# Designing a minibinder against an IPExxxVDY family protein

The target is an IPExxxVDY family protein.

Target sequence: MAIHRLDLDEFDEIDYYLMAIHTSLEDYRLAYFINKKLPVNLSKSKNEIHAQTKEGEANFSRFYYYDIDKAVSWNLIQNKNEIISVSTNDFQNLFSNEKSEISTTIHLLPEFKKVDFFLKIDNSSEAINFSDIQQKLNTIESIAAIYAVDINKIKSKNNLIF

Starting binder sequence: QSYEEPYKGDPEFGRRAAAVIRRLLEENPEARRLLKEFLGENMSDDEYIDILVNNFKMKPGMSDEEIREFVLRLIQ

A model of the two together, with the target as the first chain:
Amino acid sequence: MAIHRLDLDEFDEIDYYLMAIHTSLEDYRLAYFINKKLPVNLSKSKNEIHAQTKEGEANFSRFYYYDIDKAVSWNLIQNKNEIISVSTNDFQNLFSNEKSEISTTIHLLPEFKKVDFFLKIDNSSEAINFSDIQQKLNTIESIAAIYAVDINKIKSKNNLIF
Amino acid sequence: QSYEEPYKGDPEFGRRAAAVIRRLLEENPEARRLLKEFLGENMSDDEYIDILVNNFKMKPGMSDEEIREFVLRLIQ
Repeated sequence: MAIHRLDLDEFDEIDYYLMAIHTSLEDYRLAYFINKKLPVNLSKSKNEIHAQTKEGEANFSRFYYYDIDKAVSWNLIQNKNEIISVSTNDFQNLFSNEKSEISTTIHLLPEFKKVDFFLKIDNSSEAINFSDIQQKLNTIESIAAIYAVDINKIKSKNNLIF
Repeated sequence: QSYEEPYKGDPEFGRRAAAVIRRLLEENPEARRLLKEFLGENMSDDEYIDILVNNFKMKPGMSDEEIREFVLRLIQ
């Protein structure tokens, strides 16, 4: 019978640090303030994160910076997107010729439904002081909270591979 | 780690706030459910309490009642 060993996901999990962010800021405003507080230069990536979920299909915005000196990638990732569709989904709508707009919120990580953004720091080295980063970003008034997430407890972690 | 500010320079407030929040979660299962929804699943009560005390911007002069209200307003 089949005998196999495969352990690719463990390799990816060792390579990044993740913080959850609660804020009413839009993505470009959040990126602007992060760039003021840290020596990084996040900019909007042309390559958004695509996800297919039970809730629907969506793209999530991504701001990106590569620190060539440290070989570290920074990603600011949208967790929520609202998809609006037009529906003629029941007997009443069919008879009236009315169409209704239905709004669905789609999450990149559904186990974190109320988190607005994630900050993902890839290929981090021991030279990066994550407590210092969290503390500096916490001084941004419009951030309600920023806290570390244990990546080993994320069920939807495949959605963070892009 | 050269900065040791477990709570913004007032560790006694941090311990009191943690105790207030722990009692809230013990007494109010709906608050526990809403907190899980708000912060994320698969954390212990100690982890939730640590995040609330150290990563949300409570003021050190808050009374016990103000701490409870802060948390309840946040997670509703």

Every structure and every verdict on binding here comes from a computed prediction, not a measurement.

## Around target E111, K153 and N138

What do the binder loop mutations K8Y and G40I do, given that K8 has no stable contact and G40 only grazes target E111 and F112?

Result: The variant ranks far lower than the starting template, and the model cannot place it reliably. The loop may need glycine's flexibility, though K8Y could also contribute.

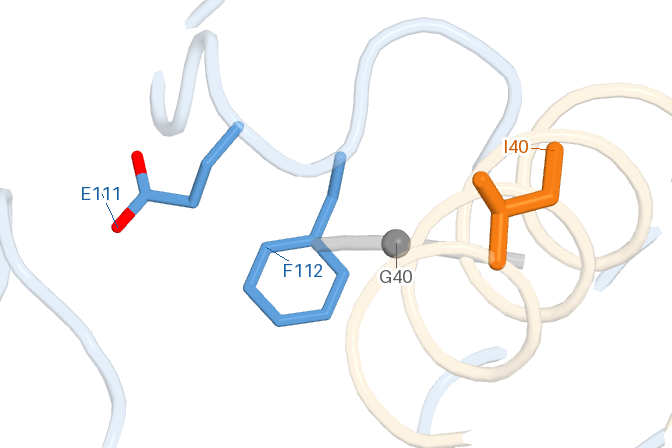
G40I on the template's pose near target E111 and F112, with the old residue gray, the new one orange and target residues blue. Dashes in these pictures mark polar contacts in a single prediction; some don't hold up in repeat predictions, and the text doesn't count them.

Binder E47, in helix 3, forms a salt bridge with target K153. What happens with E47D, plus E5G and K8A at loop sites without stable contacts?

Result: Computed binding goes down. The shorter D47 keeps the bridge and the loop sites gain no partners, so the contacts do not explain the drop.

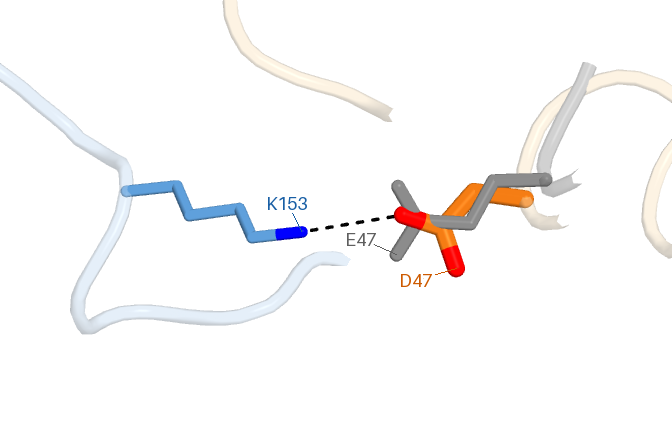
E47D beside target K153.

How about E47A at that bridge, with K57Y at a loop lysine that rests against target N138 and hydrogen-bonds to the backbone of N138, I140 and I143?

Result: The variant is predicted to bind far worse, and its placement is uncertain. Alanine cannot form the bridge, and tyrosine probably cannot reach several backbone oxygens as lysine's charged tip does. Either loss could be responsible.

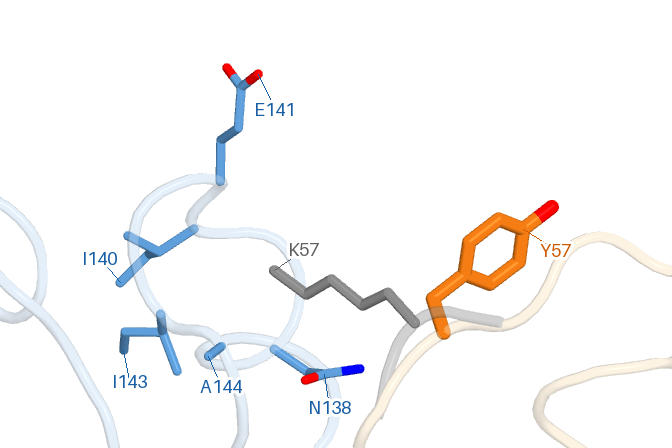
K57Y on the template's pose near target N138, I140 and I143.

## The surface around target Y147 and H22

Binder loop residue N55 hydrogen-bonds to the backbone of target I146 and lies against Y147. What follows from N55Y, with Y3G at a loop site lacking steady contact?

Result: Computed binding falls steeply, leaving no dependable pose. A bulky ring may not fit where the small amide sits, although Y3G clouds the cause.

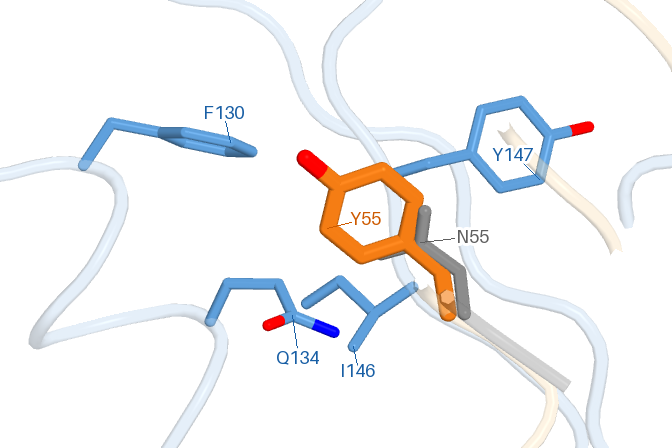
N55Y near target F130, Q134, I146 and Y147.

Binder F38, in helix 2, touches target H22 and K114, while binder loop residue F56 meets target A145. How do F38W and F56M fare?

Result: The pair comes out far behind in the prediction, with no reliable placement. Tryptophan may be too large beside target H22, but its effect is not isolated.

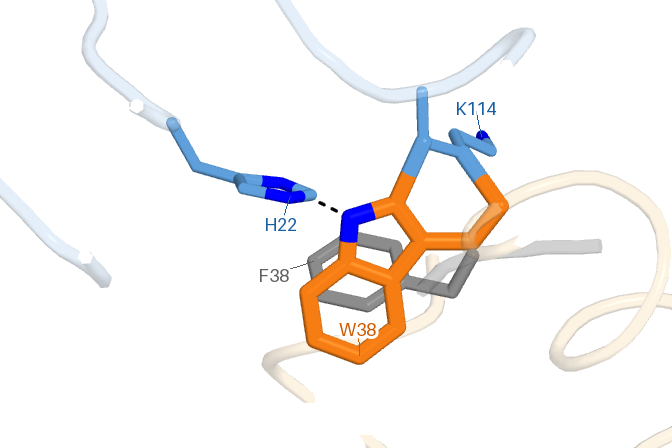
F38W beside target H22 and K114.

Binder loop residue L39 lies against target Y147 and makes a backbone hydrogen bond to it. What if L39M joins F56G, at the contact with target A145?

Result: The variant is predicted to bind far better and becomes the template. M39 keeps the packing without the hydrogen bond, and G56 has no stable contact. Binder N42 gains a backbone hydrogen bond to target K153, and binder L74 meets target A144. Meanwhile, binder F38 loses target K114, and binder E41 loses target E111. The two flexible residues may let the binder settle differently, though neither earns the credit alone.

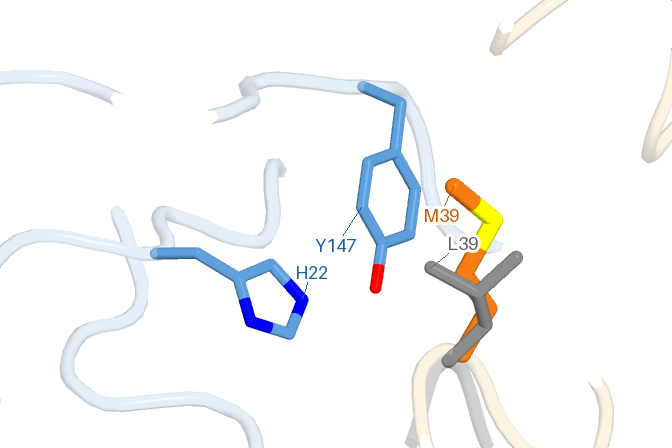
L39M near target H22 and Y147.

What of M39F, at the methionine against target Y147, and N54D, at a helix 3 residue that brushes target N138?

Result: This variant ranks lower. F39 still meets target Y147, and D54 gains a backbone hydrogen bond to target Q134. The contacts show no clear cause, though a rigid ring or added charge may fit less well.

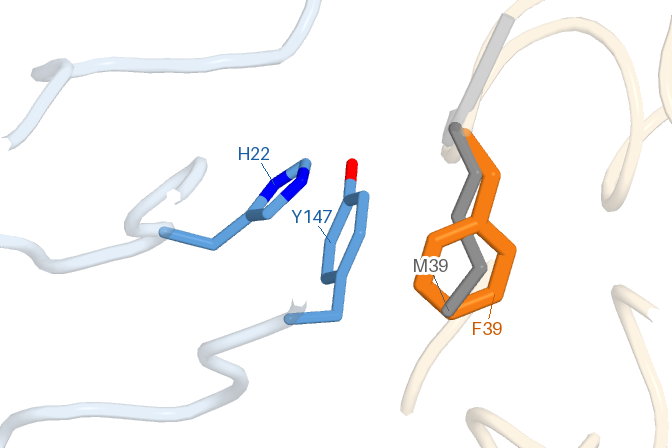
M39F near target H22 and Y147.

Binder E47 pairs with target K153, binder N55 now skims target N138 and A144 to I146, and binder L74, in helix 4, touches target A144. What do E47Y, N55D and L74P do?

Result: Computed binding drops sharply, and the pose is uncertain. Proline may disrupt helix 4, but both charge changes are also suspects.

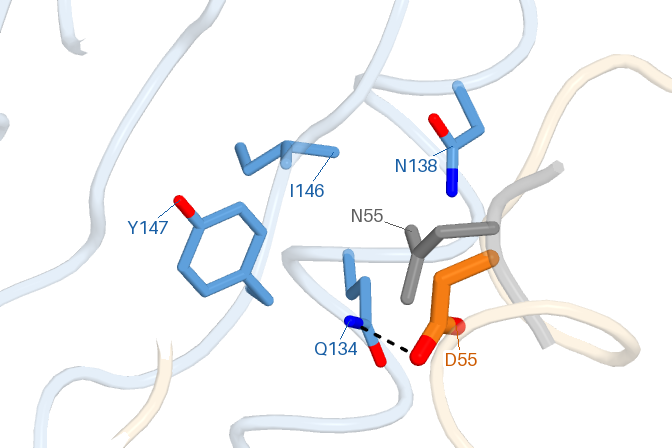
N55D near target Q134, N138, I146 and Y147.

With binder F38 against target H22 and binder E47 bridging to target K153, how do F38Y and E47D compare?

Result: They come out behind in the prediction. Y38 adds a hydrogen bond to target H22, but target K153 loses both its salt bridge and its hydrogen bond with binder N42. Those losses may outweigh the gain.

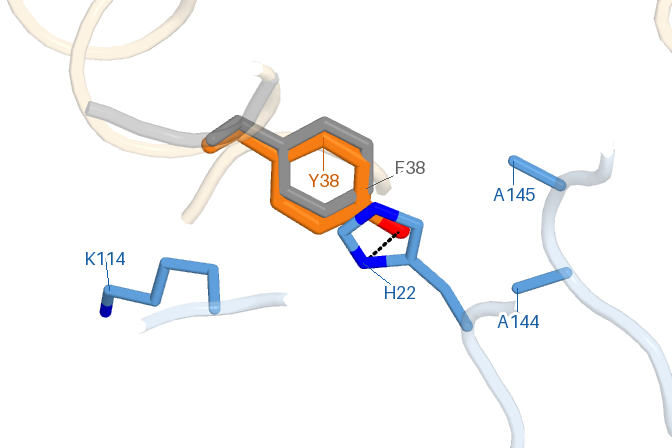
F38Y near target H22, K114, A144 and A145.

## Target V149 to K155 and the neighboring surface

In the binder's loops, P6 has no stable contact, N42 touches target K153 and makes a backbone hydrogen bond to it, and M43 rests on target Y147. What comes of P6R, N42D and M43W?

Result: Computed binding goes up, and all three mutations enter the template. R6 hydrogen-bonds to target Q134, D42 keeps the backbone bond and adds a salt bridge to target K155, and W43 spans target Y147, V149 and K153. Charge pairing and broader packing plausibly help, but their shares are unknown.

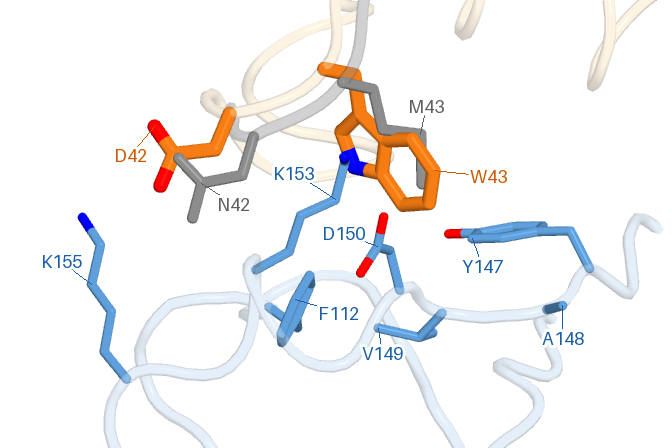
M43W and N42D near target Y147, V149, K153 and K155.

Binder F38 now touches target H22 and A145, while binder W43 and helix 3 residue I51 both meet target Y147. How do F38N, W43Y and I51W perform?

Result: The variant ranks far lower and cannot be placed with confidence. Shrinking two packing residues while enlarging another probably spoils the fit.

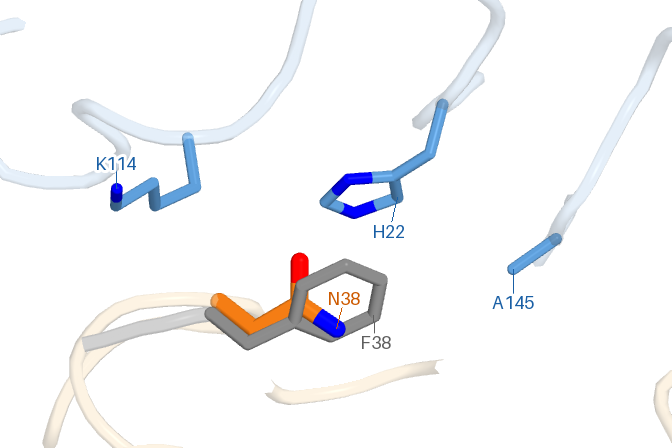
F38N on the template's pose near target H22, K114 and A145.

What about E37Q, in helix 2 where E37 grazes target K114, with N55H, where N55 now makes a backbone hydrogen bond to target N138?

Result: The pair is predicted to bind much worse, with no trustworthy pose. As with tyrosine, a ring at binder position 55 may be hard to accommodate, though E37Q could matter too.

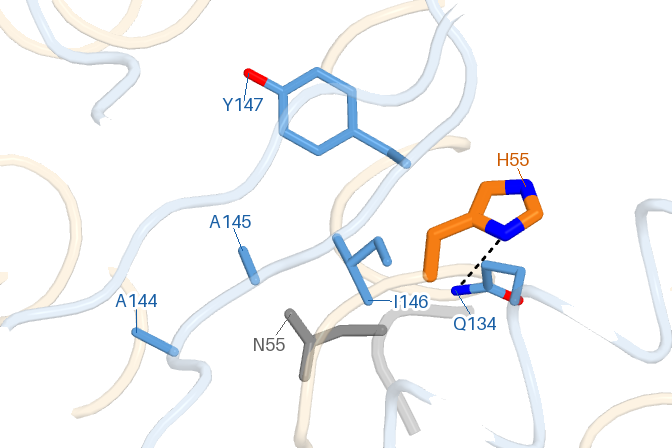
N55H near target Q134 and A144 to Y147.

What happens when F38D, D42Q and I51Y replace the residues meeting target H22 and A145, K153 and K155, and Y147, respectively?

Result: Computed binding goes far down, and no reliable arrangement emerges. Plausible costs include a charge at a packing site, the loss of a salt bridge and crowding at target Y147.

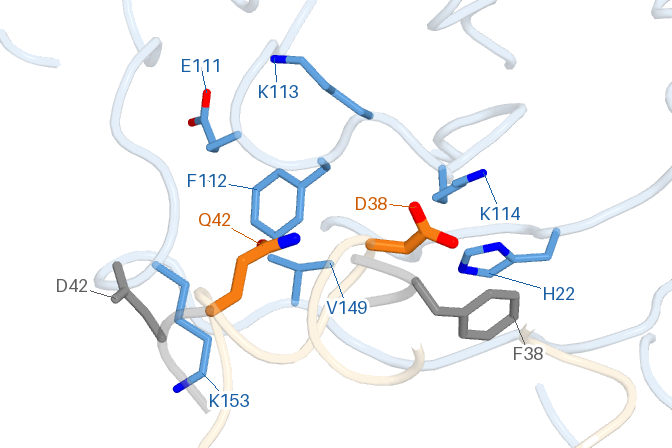
F38D and D42Q on the template's pose near target H22, K114, V149 and K153.

## Polar contacts and their packing neighbors

Binder Q1, in the opening loop, hydrogen-bonds to target Q135, and binder K57 to the target backbone at N138, I140 and I143. What do Q1D and K57A bring?

Result: The variant lands far behind in the prediction, its pose unresolved. Alanine cannot supply lysine's side-chain hydrogen bonds, a likely cost shared with K57Y, although neither mutation is tested alone.

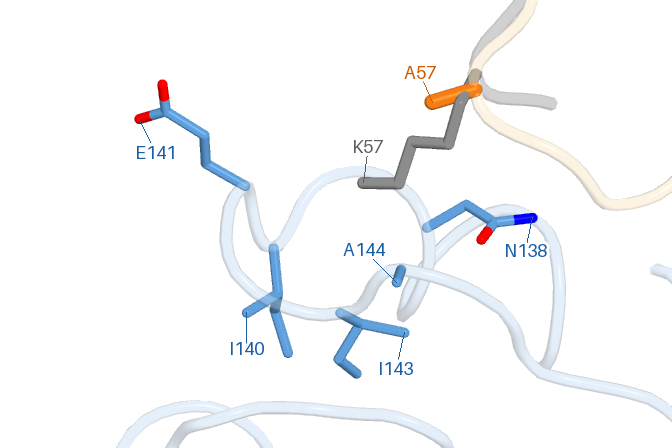
K57A on the template's pose near target N138, I140 and I143.

Binder E37 lightly touches target K114, and binder D42 engages target K153 and K155. How does the model rate E37W with D42Y?

Result: It ranks the variant far lower. Yet W37 lies against target K114, and Y42 both touches and hydrogen-bonds to target K153 and K155. The added contacts may fail to repay the lost salt bridge.

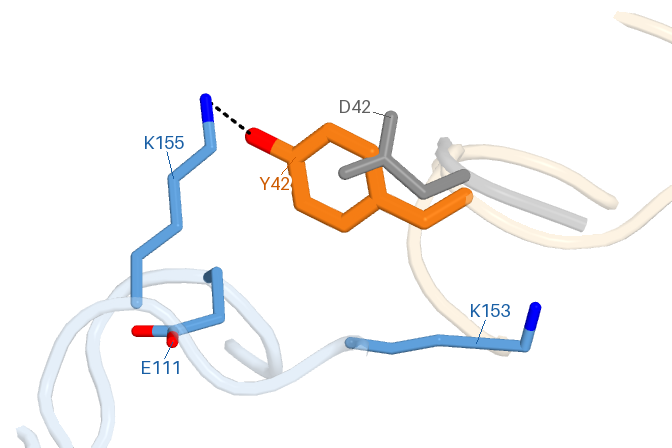
D42Y near target E111, K153 and K155.

What if F38Q, at the contact with target H22 and A145, accompanies N55D, at the backbone hydrogen bond to target N138?

Result: By the model, the variant is much less likely to bind, and its placement is unclear. Glutamine may pack less well than phenylalanine, and aspartate may bring an unpaired charge.

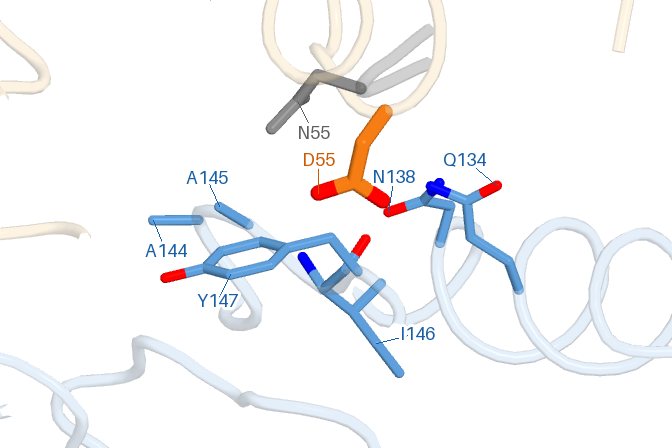
N55D on the template's pose near target Q134, N138 and A144 to Y147.

How does F38D, at the same ring against target H22 and A145, fare with E47D at the bridge to target K153?

Result: Computed binding falls a long way, with no dependable pose. Burying aspartate in place of a nonpolar ring is probably costly, and the shorter D47 may add to that.

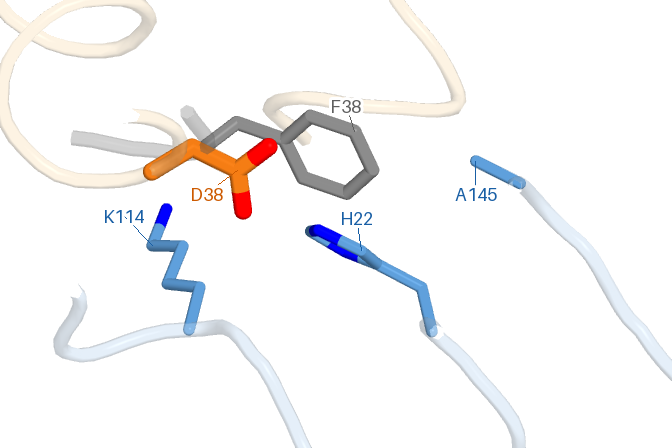
F38D near target H22, K114 and A145.

Binder G56 skims target N138, and binder L74 rests against target A144. What is the effect of G56S and L74I?

Result: The variant is predicted to bind far worse and has no settled placement. The loop may need a shape that glycine allows, or isoleucine's branch near the backbone may suit helix 4 poorly.

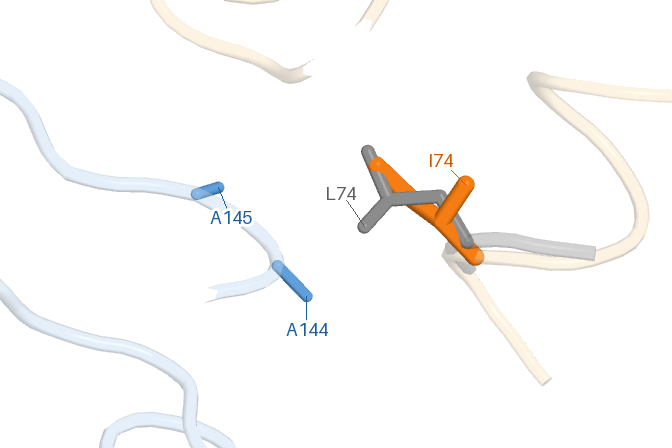
L74I beside target A144 and A145.

In helix 3, binder E47 pairs with target K153, and binder N54 now makes a backbone hydrogen bond to target Q134. Where do E47D and N54D rank?

Result: They rank lower. Both aspartates only graze those partners, suggesting that glutamate's reach, asparagine's neutrality or both are useful here.

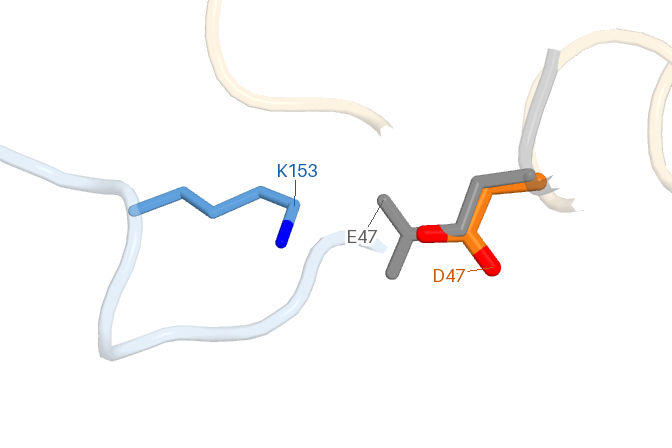
E47D beside target K153.

## The whole interface

The best design carries P6R, L39M, N42D, M43W and F56G, and is predicted to bind far better than the start, in a confidently modelled pose.

Final binder sequence: QSYEERYKGDPEFGRRAAAVIRRLLEENPEARRLLKEFMGEDWSDDEYIDILVNNGKMKPGMSDEEIREFVLRLIQ

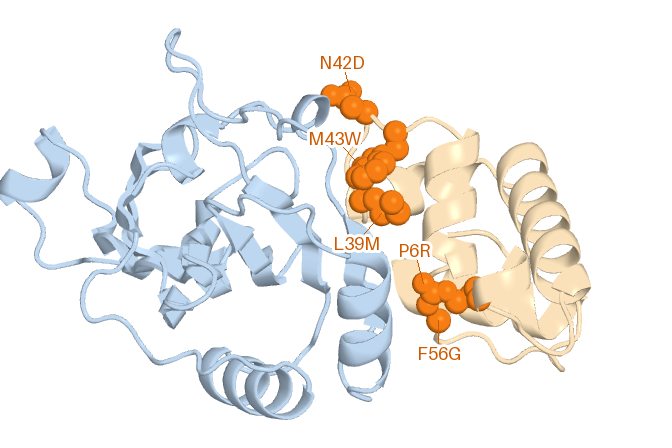
The final complex, with the target pale blue, the binder pale orange and side chains that differ from the start as orange spheres.

What does this target want from a binder? Every variant combines mutations, so preferences at single positions are inferences. The predictions favor nonpolar packing: flexible M39, broad W43 and aliphatic I51 around target Y147, an F38 ring against target H22 and A145, and binder L74 on target A144.

Around that patch, they favor acidic binder residues D42 and E47 facing target K155 and K153, and a lysine at binder position 57 reaching the target backbone at N138, I140 and I143. Binder Q1, R6, N54 and N55 add hydrogen bonds along the target helix bearing Q134, Q135 and N138, while glycine appears to suit binder position 56.

The predictions disfavor variants that replace binder F38 or K57, shorten or neutralize E47, remove the charge of D42, or put a ring or an acid at position 55. They also caution against trading a salt bridge for extra contacts.